The target is hydroxyisourate hydrolase from Alicyclobacillus.

Target sequence: MGDRDMMSGCITTHILDLAQGLPAGGIEVELWRLVPQREPYRVCKCRTGPDGRPPQPLSEGHAIETGEYEIVLHTKAYYAATGGLFSAETIFPVARVRFHINDPSQHYHIPVLITPSSFTAYRGS

Starting nanobody, numbered sequentially along the chain: QVQLQESGGGLVQAGGSLRLSCAASGSIDSDYFMGWYRQAPGKQREFVAISTKYLIAYAGSVKGRFTISRDNAKNTVYLQMNSLEPEDTAVYYCNVFYGKSGYWGQGTQVTVSA

Modelled complex:
């Protein structure tokens, strides 16, 4: 069994817009890698599809390392684009979700529930 | 493909309680989110509560008074509403997020009299 078969982890997310009761389609999502005492770097940048999911994992396979990552959601821009109905209520320019990976071979699914004034993240499945 | 049926609405005096139920039918697996929204006359539909596999969240206005629960074997979500106030008067809608879409029930009327 090859090492690559044992290192088949991924990082995924799913964004739900609780204010509208819909998946958050078209929200900009970034994944950042944070290495101690070095500048953070962006692993990817994408937009969610209509189902509120990125079209591909944010990172996968051997690209994933043990350590700290951060999902960045452009929540203010998202609510501004949804017809402006909630744009005056948004107080977060972005939502940032920092998490730690101990085992790069696992699936790290991080759903985020958003409103104009709040966000809640958790490890899902 | 998913159909939702709410029940349990009605007329109740302030301070009273009601329990809403929402049964989902059709092809859904255990990886779905069920929740409750409400819409008072002349107002926007607003979030009330959601249950996922790993967490429960409430709107601030109902926290401590309302409790969401679910029976995964029956694909059913409940909303226990205690200490009801006239401001809780609304049509309450069940919502399921599954796949690419949210699905909505027809709504059940809750009226809280003074």
């Amino acid at each position: 069994m090859g090492d690559r078969d044992m290192m088949s982890g991924c990082i995924t997310t799913h964004i739900l817009d609780l204010a509208q009761g819909l998946p958050a389609g078209g929200i900009e999502v970034e994944l950042w890698r944070l290495v101690p005492q070095r500048e953070p770097y962006r692993v990817c940048k994408c937009r969610t599809g209509p189902d509120g999911r990125p079209p591909q994992p944010l990172s996968e396979g051997h690209a994933i390392e043990t350590g700290e990552y951060e999902i960045v959601l452009h929540t203010k821009a998202y609510y501004a684009a949804t017809g402006g109905l909630f744009s005056a209520e948004t107080i977060f320019p972005v939502a940032r979700v920092r998490f730690h990976i101990n085992d790069p071979s696992q699936h790290y699914h991080i759903p985020v529930l958003i409103t104009p004034s709040s966000f809640t993240a958790y490890r899902g499945s | 493909q998913v159909q939702l049926q709410e029940s349990g609405g009605g007329l109740v005096q302030a301070g009273g309680s009601l329990r809403l139920s929402c049964a989902a039918s059709g092809s859904i697996d255990s990886d779905y989110f069920m929740g409750w929204y409400r819409q008072a006359p002349g107002k926007q539909r607003e979030f009330v509560a959601i249950s996922t596999k790993y967490l429960i969240a409430y709107a601030g206005s109902v926290k401590g008074r309302f409790t969401i629960s679910r029976d995964n074997a029956k694909n059913t979500v409940y909303l226990q509403m205690n200490s009801l106030e006239p401001e809780d008067t609304a049509v309450y809608y069940c919502n399921v997020f599954y796949g690419k879409s949210g699905y909505w029930g027809q709504g059940t009327q809750v009226t809280v009299s003074a």

All structures and outcomes here were computed from models of the interface, not measured.

The first step changed the nanobody's asparagine 95 to lysine and phenylalanine 97 to threonine, both in CDR3. Asn95 had only grazed the target's Gly21, while Phe97 lay against Leu16, Gly21 and Leu22. The modelled interface deteriorated sharply, and no reliable bound arrangement emerged. Lost hydrophobic surface or a poorly accommodated charge could each have been responsible.

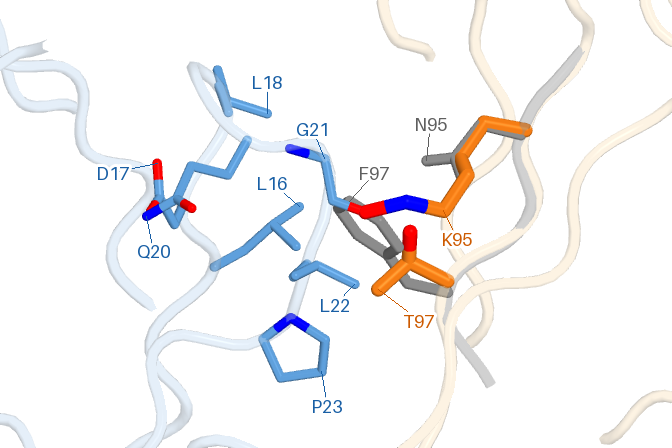
Asparagine 95 to lysine and phenylalanine 97 to threonine near target Leu16, Gly21 and Leu22, with old side chains gray, new ones orange and target residues blue. Each close-up shows one of several predicted models, with close polar atoms joined by dashes; the text counts only contacts that most of the models share.

The next step returned to the starting design and changed phenylalanine 97 to isoleucine, on that same patch. This was predicted to strengthen binding greatly and became the running best. Ile97 kept the old contacts and added Pro23. Elsewhere, the nanobody's Asp31 gained a salt bridge to target Arg53, Phe33 reached His14, and Tyr37 hydrogen-bonded to the Gly21 backbone. A compact, branched hydrocarbon probably let the surfaces settle together better than the ring had.

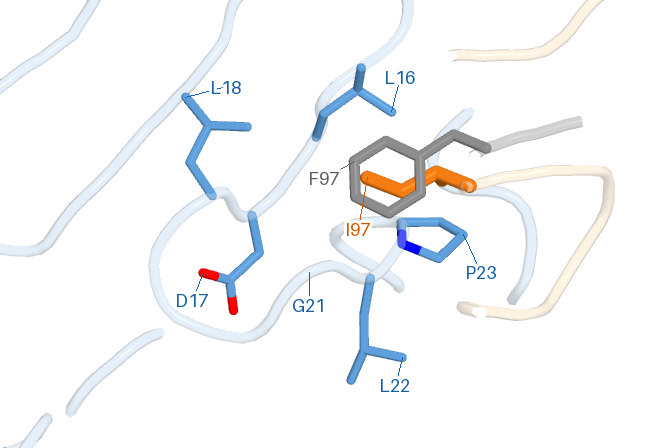
Phenylalanine 97 to isoleucine beside target Leu16, Gly21, Leu22 and Pro23.

Isoleucine 97 to tyrosine followed, replacing the side chain that now covered Leu16, Gly21, Leu22 and Pro23. The mutation was predicted to destabilize the complex severely. Tyr97 covered the same residues and hydrogen-bonded to the backbones of Gly21 and Leu22, but the nanobody's Tyr37 and Asn95 lost their own bonds to Gly21. The larger ring seems to have made its contacts at its neighbours' expense.

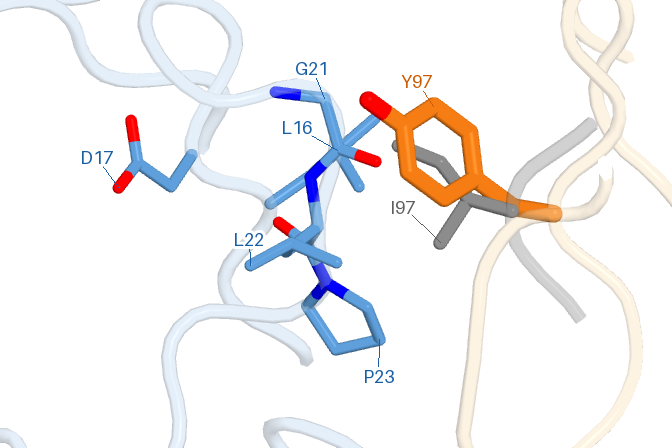
Isoleucine 97 to tyrosine beside target Leu16, Gly21, Leu22 and Pro23.

Further along CDR3 came glycine 102 to asparagine, at a residue that just brushed target Gly21, Leu22 and Pro23. The modelled interface deteriorated markedly. Asn102 bonded to the Gly21 backbone and leaned on Leu22, while the Asp31 salt bridge and the packing of Asn95 on Gly21 disappeared. The loop may need glycine's small size or backbone freedom here.

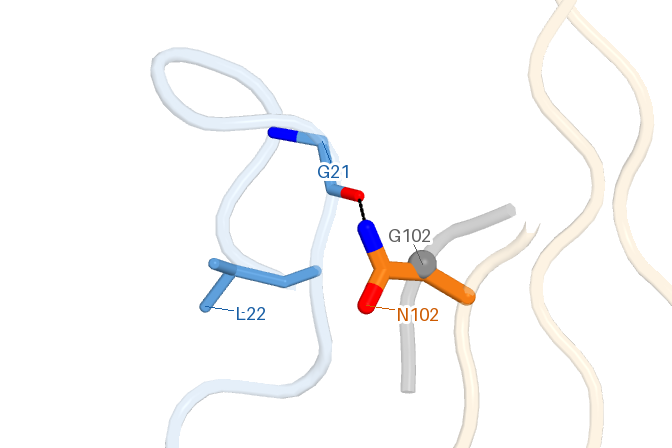
Glycine 102 to asparagine near target Gly21 and Leu22.

Glycine 102 to asparagine was then paired with asparagine 95 to valine. In the running best, Asn95 both rested on and hydrogen-bonded to target Gly21. Predicted binding was again much weaker. Asn102 still bonded to Gly21, and Val95, whose side chain cannot hydrogen-bond, made no lasting contact. Because Asn102 was damaging alone, the cost of the valine remained unclear.

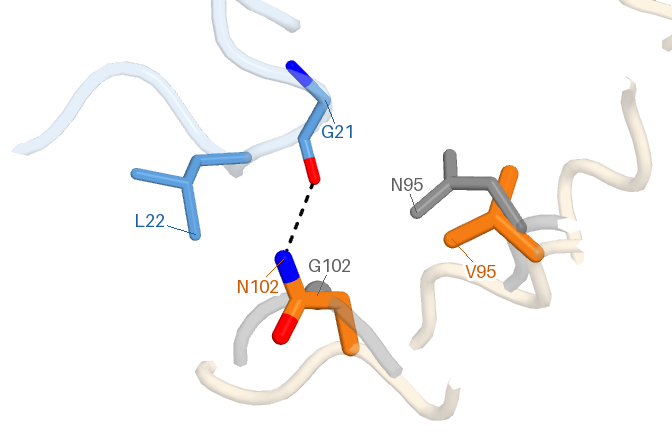
Asparagine 95 to valine and glycine 102 to asparagine near target Gly21 and Leu22.

In CDR2, the next step made leucine 55 to isoleucine and alanine 57 to leucine. Leu55 had sat against target Tyr122, and Ala57 had no consistent partner. The modelled interface improved, and both mutations joined the running best. Ile55 stayed on Tyr122, while Leu57 reached Leu113 and Thr120. The added hydrophobic reach was a plausible explanation, though neither mutation was tested alone.

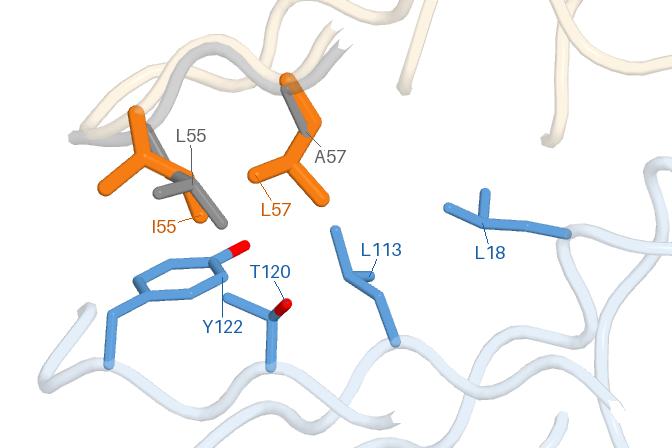
Leucine 55 to isoleucine and alanine 57 to leucine beside target Leu113, Thr120 and Tyr122.

Lysine 100 to alanine shortened a CDR3 residue lying against target Pro50 and Asp51. Predicted binding was essentially unchanged, so the lysine stayed. Alanine touched the same residues, suggesting that the positive charge contributed little despite the nearby aspartate.

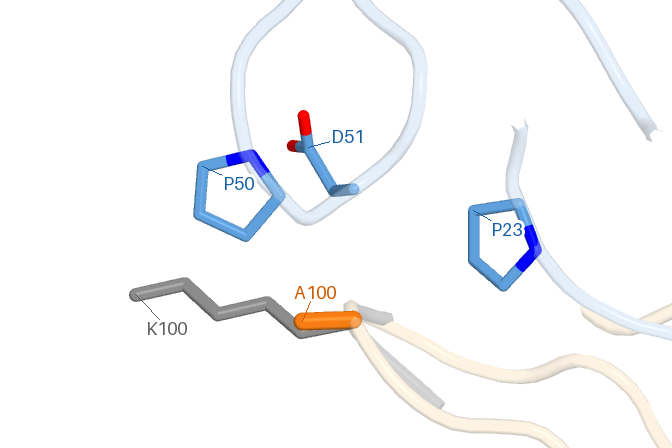
Lysine 100 to alanine near target Pro50 and Asp51.

Isoleucine 28 to valine altered a CDR1 residue with no persistent target contact. The modelled interface held level, and the mutation was not kept. Valine also stayed clear of the target, where losing a methyl group would be expected to matter little.

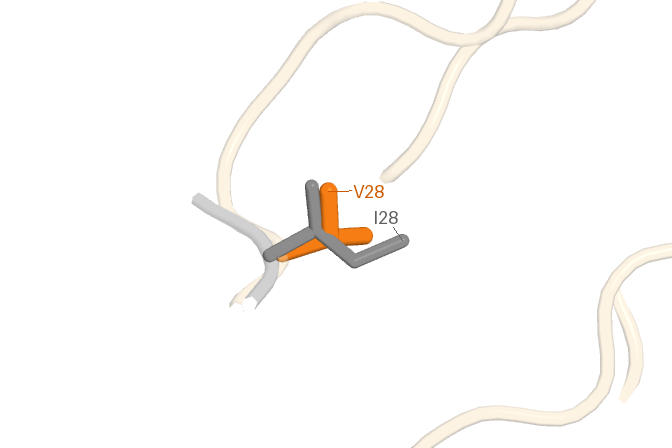
Isoleucine 28 to valine, with no target residue close enough to be drawn.

Tyrosine 32 to alanine came together with tyrosine 54 to aspartate. Tyr32, in CDR1, had no regular contact, whereas Tyr54, in CDR2, lay against target Tyr122, Gly124 and Ser125 and hydrogen-bonded to that terminal serine. The pair was predicted to stabilize the complex and entered the running best. Ala32 remained unengaged. Asp54 kept the bonds to Ser125 and the packing on Tyr122 and Gly124, and the nanobody's Thr52 gained a hydrogen bond to Tyr122. The Asp31 salt bridge was lost, as was the packing of Tyr37 on Gly21 and Ile50 on Leu18. A smaller polar residue may have seated CDR2 better, but Ala32 could also have helped indirectly.

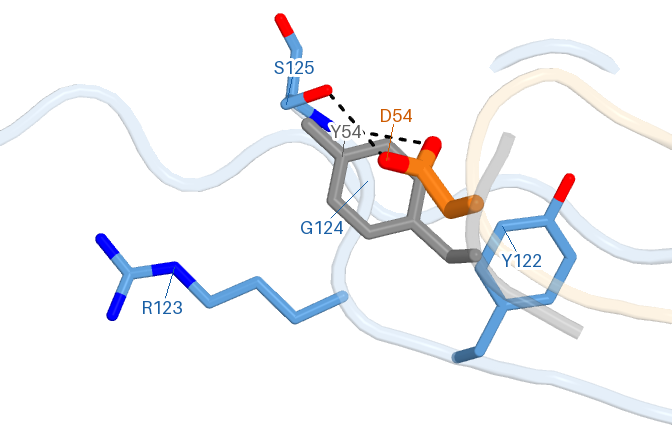
Tyrosine 54 to aspartate beside target Tyr122, Gly124 and Ser125.

The following step combined phenylalanine 33 to isoleucine with aspartate 54 to leucine. Phe33, in CDR1, had touched target His14 and Leu16, and Asp54 had been bonded to Ser125. These mutations were predicted to weaken binding. Ile33 retained only Leu16, while Leu54 packed on Tyr122 and Gly124 without bonding to Ser125. Losing that polar attachment may have outweighed small packing gains elsewhere, although the mutations were not separated.

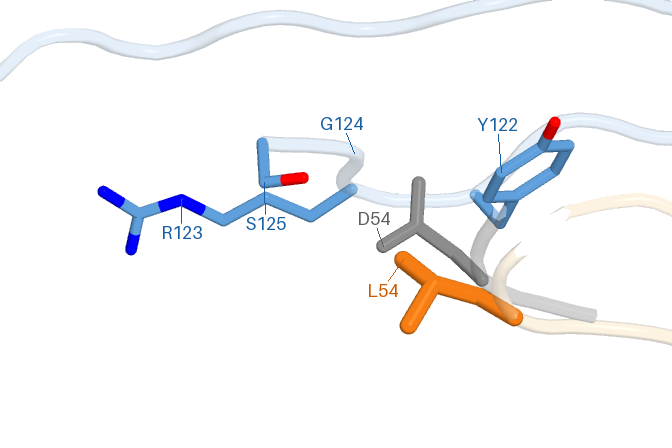
Aspartate 54 to leucine beside target Tyr122, Gly124 and Ser125.

Next were lysine 100 to arginine, against target Pro50 and Asp51, and glycine 102 to arginine, at the edge of the Gly21 to Pro23 stretch. The modelled interface deteriorated. Arg100 kept the lysine's partners and Arg102 lay on Leu22. The nanobody's Asn95 and Trp104 stopped packing on Gly21, though Tyr37 and Ile50 regained contacts. As with asparagine, a side chain at 102 may have displaced its neighbours, but Arg100 could have contributed.

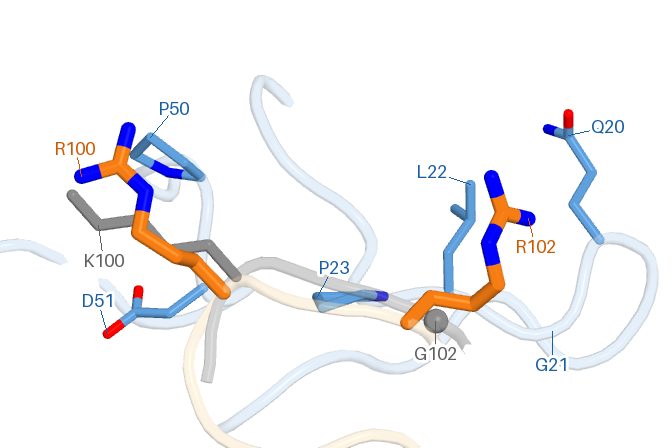
Lysine 100 to arginine and glycine 102 to arginine near target Leu22, Pro50 and Asp51.

Glycine 99 to glutamate and serine 101 to threonine changed CDR3 residues that skimmed target Pro23, with Gly99 also close to Asp51. Predicted binding scarcely moved, and neither was retained. Both new side chains made only glancing contacts, probably because they sat at the rim of the interface.

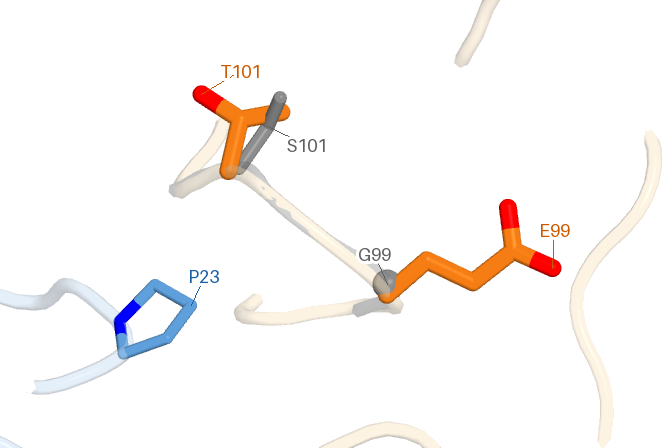
Glycine 99 to glutamate and serine 101 to threonine near target Pro23.

Another step introduced asparagine 95 to tyrosine and serine 101 to tryptophan, replacing the residue bonded to target Gly21 and one lightly touching Pro23. A large destabilization of the complex was predicted. Tyr95 bonded to the Gly21 and Leu22 backbones, Trp101 remained peripheral, and the framework's Tyr37 lost its packing on Leu18. Crowding at 95 seemed the likelier cause, without excluding the tryptophan.

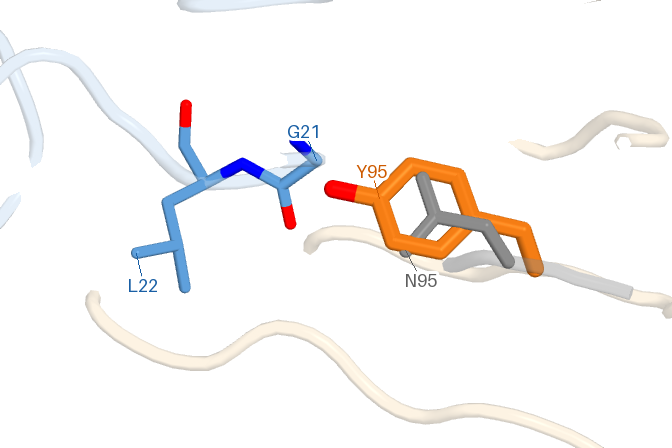
Asparagine 95 to tyrosine beside target Gly21 and Leu22.

Leucine 57 to glutamate was tried with isoleucine 97 to asparagine. Leu57 by now only brushed target Leu18, Leu113 and Thr120, while Ile97 still covered Leu16, Gly21, Leu22 and Pro23. The modelled interface deteriorated badly. Glu57 hydrogen-bonded to Thr120, and Asn97 bonded to the Gly21 backbone but lost Pro23. The new bonds probably could not repay the cost of placing polar groups against largely hydrophobic surfaces.

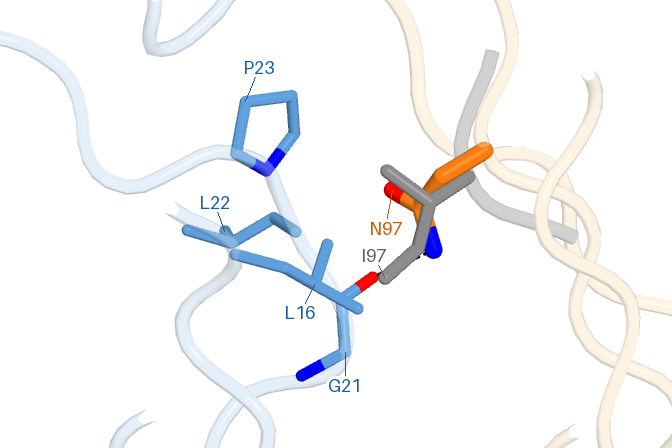
Isoleucine 97 to asparagine beside target Leu16, Gly21, Leu22 and Pro23.

Phenylalanine 33 to asparagine then removed the ring resting on target His14 and Leu16. It made no appreciable difference to predicted binding and was set aside. Asn33 kept Leu16, and the nanobody's Ile50 regained Leu18 as Thr52 lost its packing on Tyr122. These shifts may have balanced out.

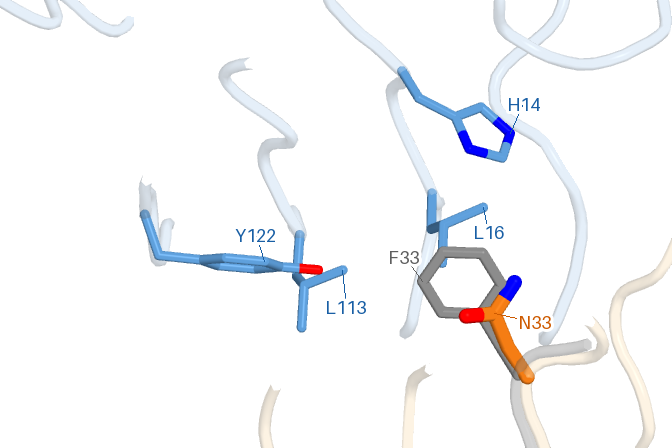
Phenylalanine 33 to asparagine near target His14 and Leu16.

Phenylalanine 33 to serine cut the same side chain back further. The modelled interface was again about as good, and Phe33 remained. Ser33 hardly reached Leu16, while Ile50 met Leu18 and Thr52 shifted its packing from Tyr122 to Leu113. The ring appeared dispensable, which pointed to Leu54 as the likelier source of the earlier loss alongside Ile33.

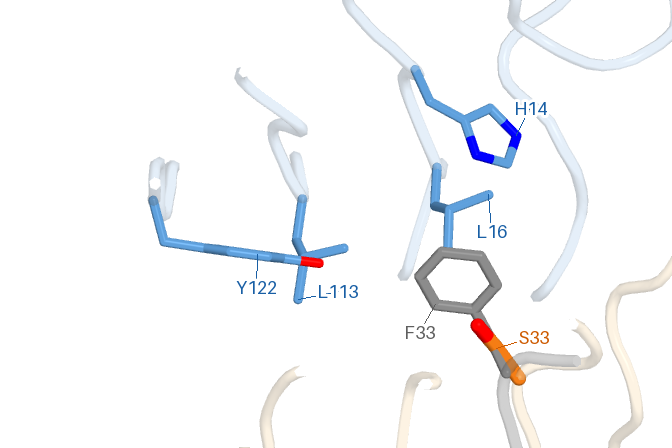
Phenylalanine 33 to serine near target His14 and Leu16.

Glycine 99 to leucine added bulk where the nanobody just grazed target Pro23 and Asp51. The complex was predicted to be about equally stable, so the glycine stayed. Leucine, like glutamate before it, barely engaged either residue and probably had little surface to bury.

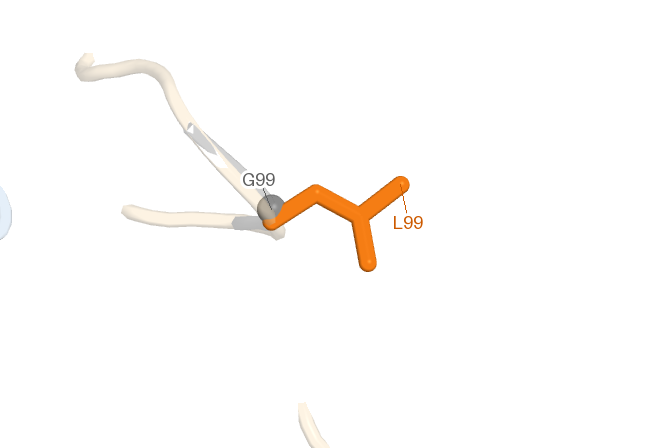
Glycine 99 to leucine, with no target residue close enough to be drawn.

Leucine 57 to phenylalanine and isoleucine 97 to lysine revisited the light contact around target Leu113 and the close one around Leu16 and Leu22. Together they were predicted to weaken binding drastically. Phe57 packed on Leu18, and Lys97 touched Leu16, Gly21 and Leu22 but not Pro23. A charge on this hydrophobic patch was a likely liability, though the phenylalanine's share was unknown.

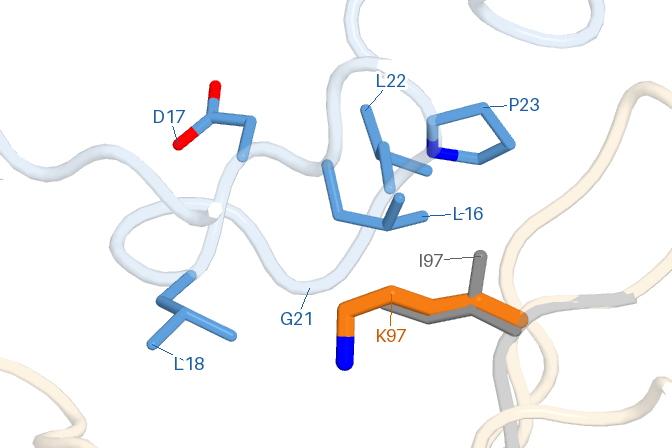
Isoleucine 97 to lysine beside target Leu16, Gly21, Leu22 and Pro23.

Lysine 53 to proline and isoleucine 55 to valine changed CDR2 residues that, respectively, grazed target Ser125 and rested on Tyr122. The modelled interface stayed much the same, and neither was adopted. Pro53 made no sustained contact, Val55 kept Tyr122, and the nanobody's Phe33 and Leu57 packed on Leu113. A smaller aliphatic side chain apparently sufficed at 55.

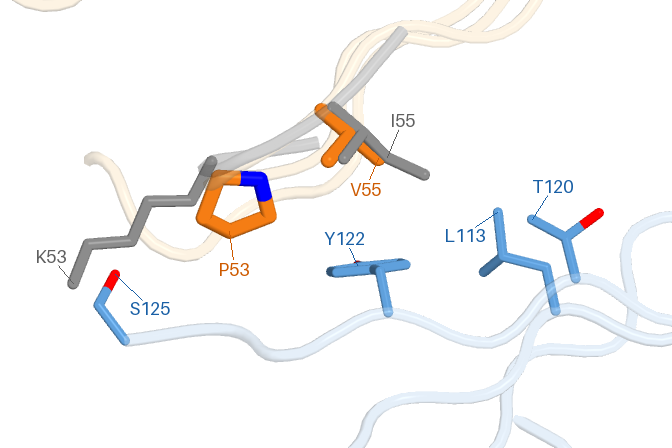
Lysine 53 to proline and isoleucine 55 to valine near target Tyr122 and Ser125.

The best design overall carried Ala32, Asp54, Ile55, Leu57 and Ile97. Its interface was confidently modelled, and it was predicted to bind far more strongly than the starting nanobody.

Final sequence: QVQLQESGGGLVQAGGSLRLSCAASGSIDSDAFMGWYRQAPGKQREFVAISTKDIILYAGSVKGRFTISRDNAKNTVYLQMNSLEPEDTAVYYCNVIYGKSGYWGQGTQVTVSA

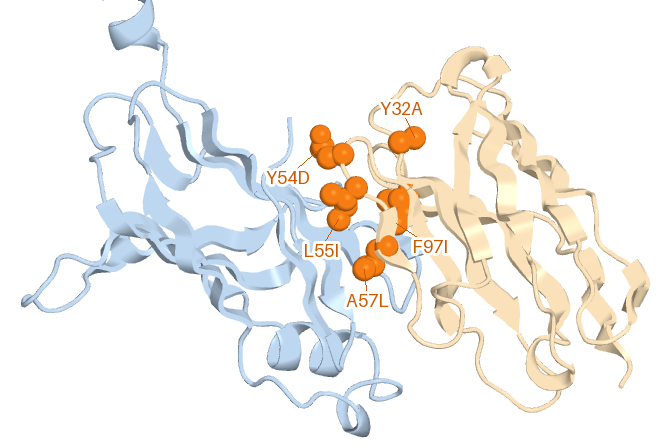
The final complex, with the target pale blue, the nanobody pale orange and side chains that differ from the start as orange spheres.

The predictions favored, above all, a close fit to the target's strand and loop from Leu16 to Pro23. Binder position 97 did best with a compact hydrophobe, isoleucine, supported by Asn95 bonding to the Gly21 backbone and by glycine at 102. The framework's Tyr37 and Phe47 on Leu18, and Trp104 on Gly21, completed this patch, although they were never varied. At the target's C-terminus, the models favored a small polar residue at 54 bonding to Ser125, Thr52 bonding to Tyr122, and aliphatic side chains at 55 and, less certainly, 57. Positions 28, 33, 53, 99 and 100 appeared tolerant.

The predictions argued against an aromatic ring at 97 or a side chain at 102. From paired mutations, they also cautioned against polar or charged residues at 97, replacing Asn95, and giving up the hydrogen bonds at 54. Extra hydrogen bonds to Gly21 or Leu22 repeatedly accompanied poorer modelled interfaces, so preserving the surrounding fit appeared to matter more than adding bonds.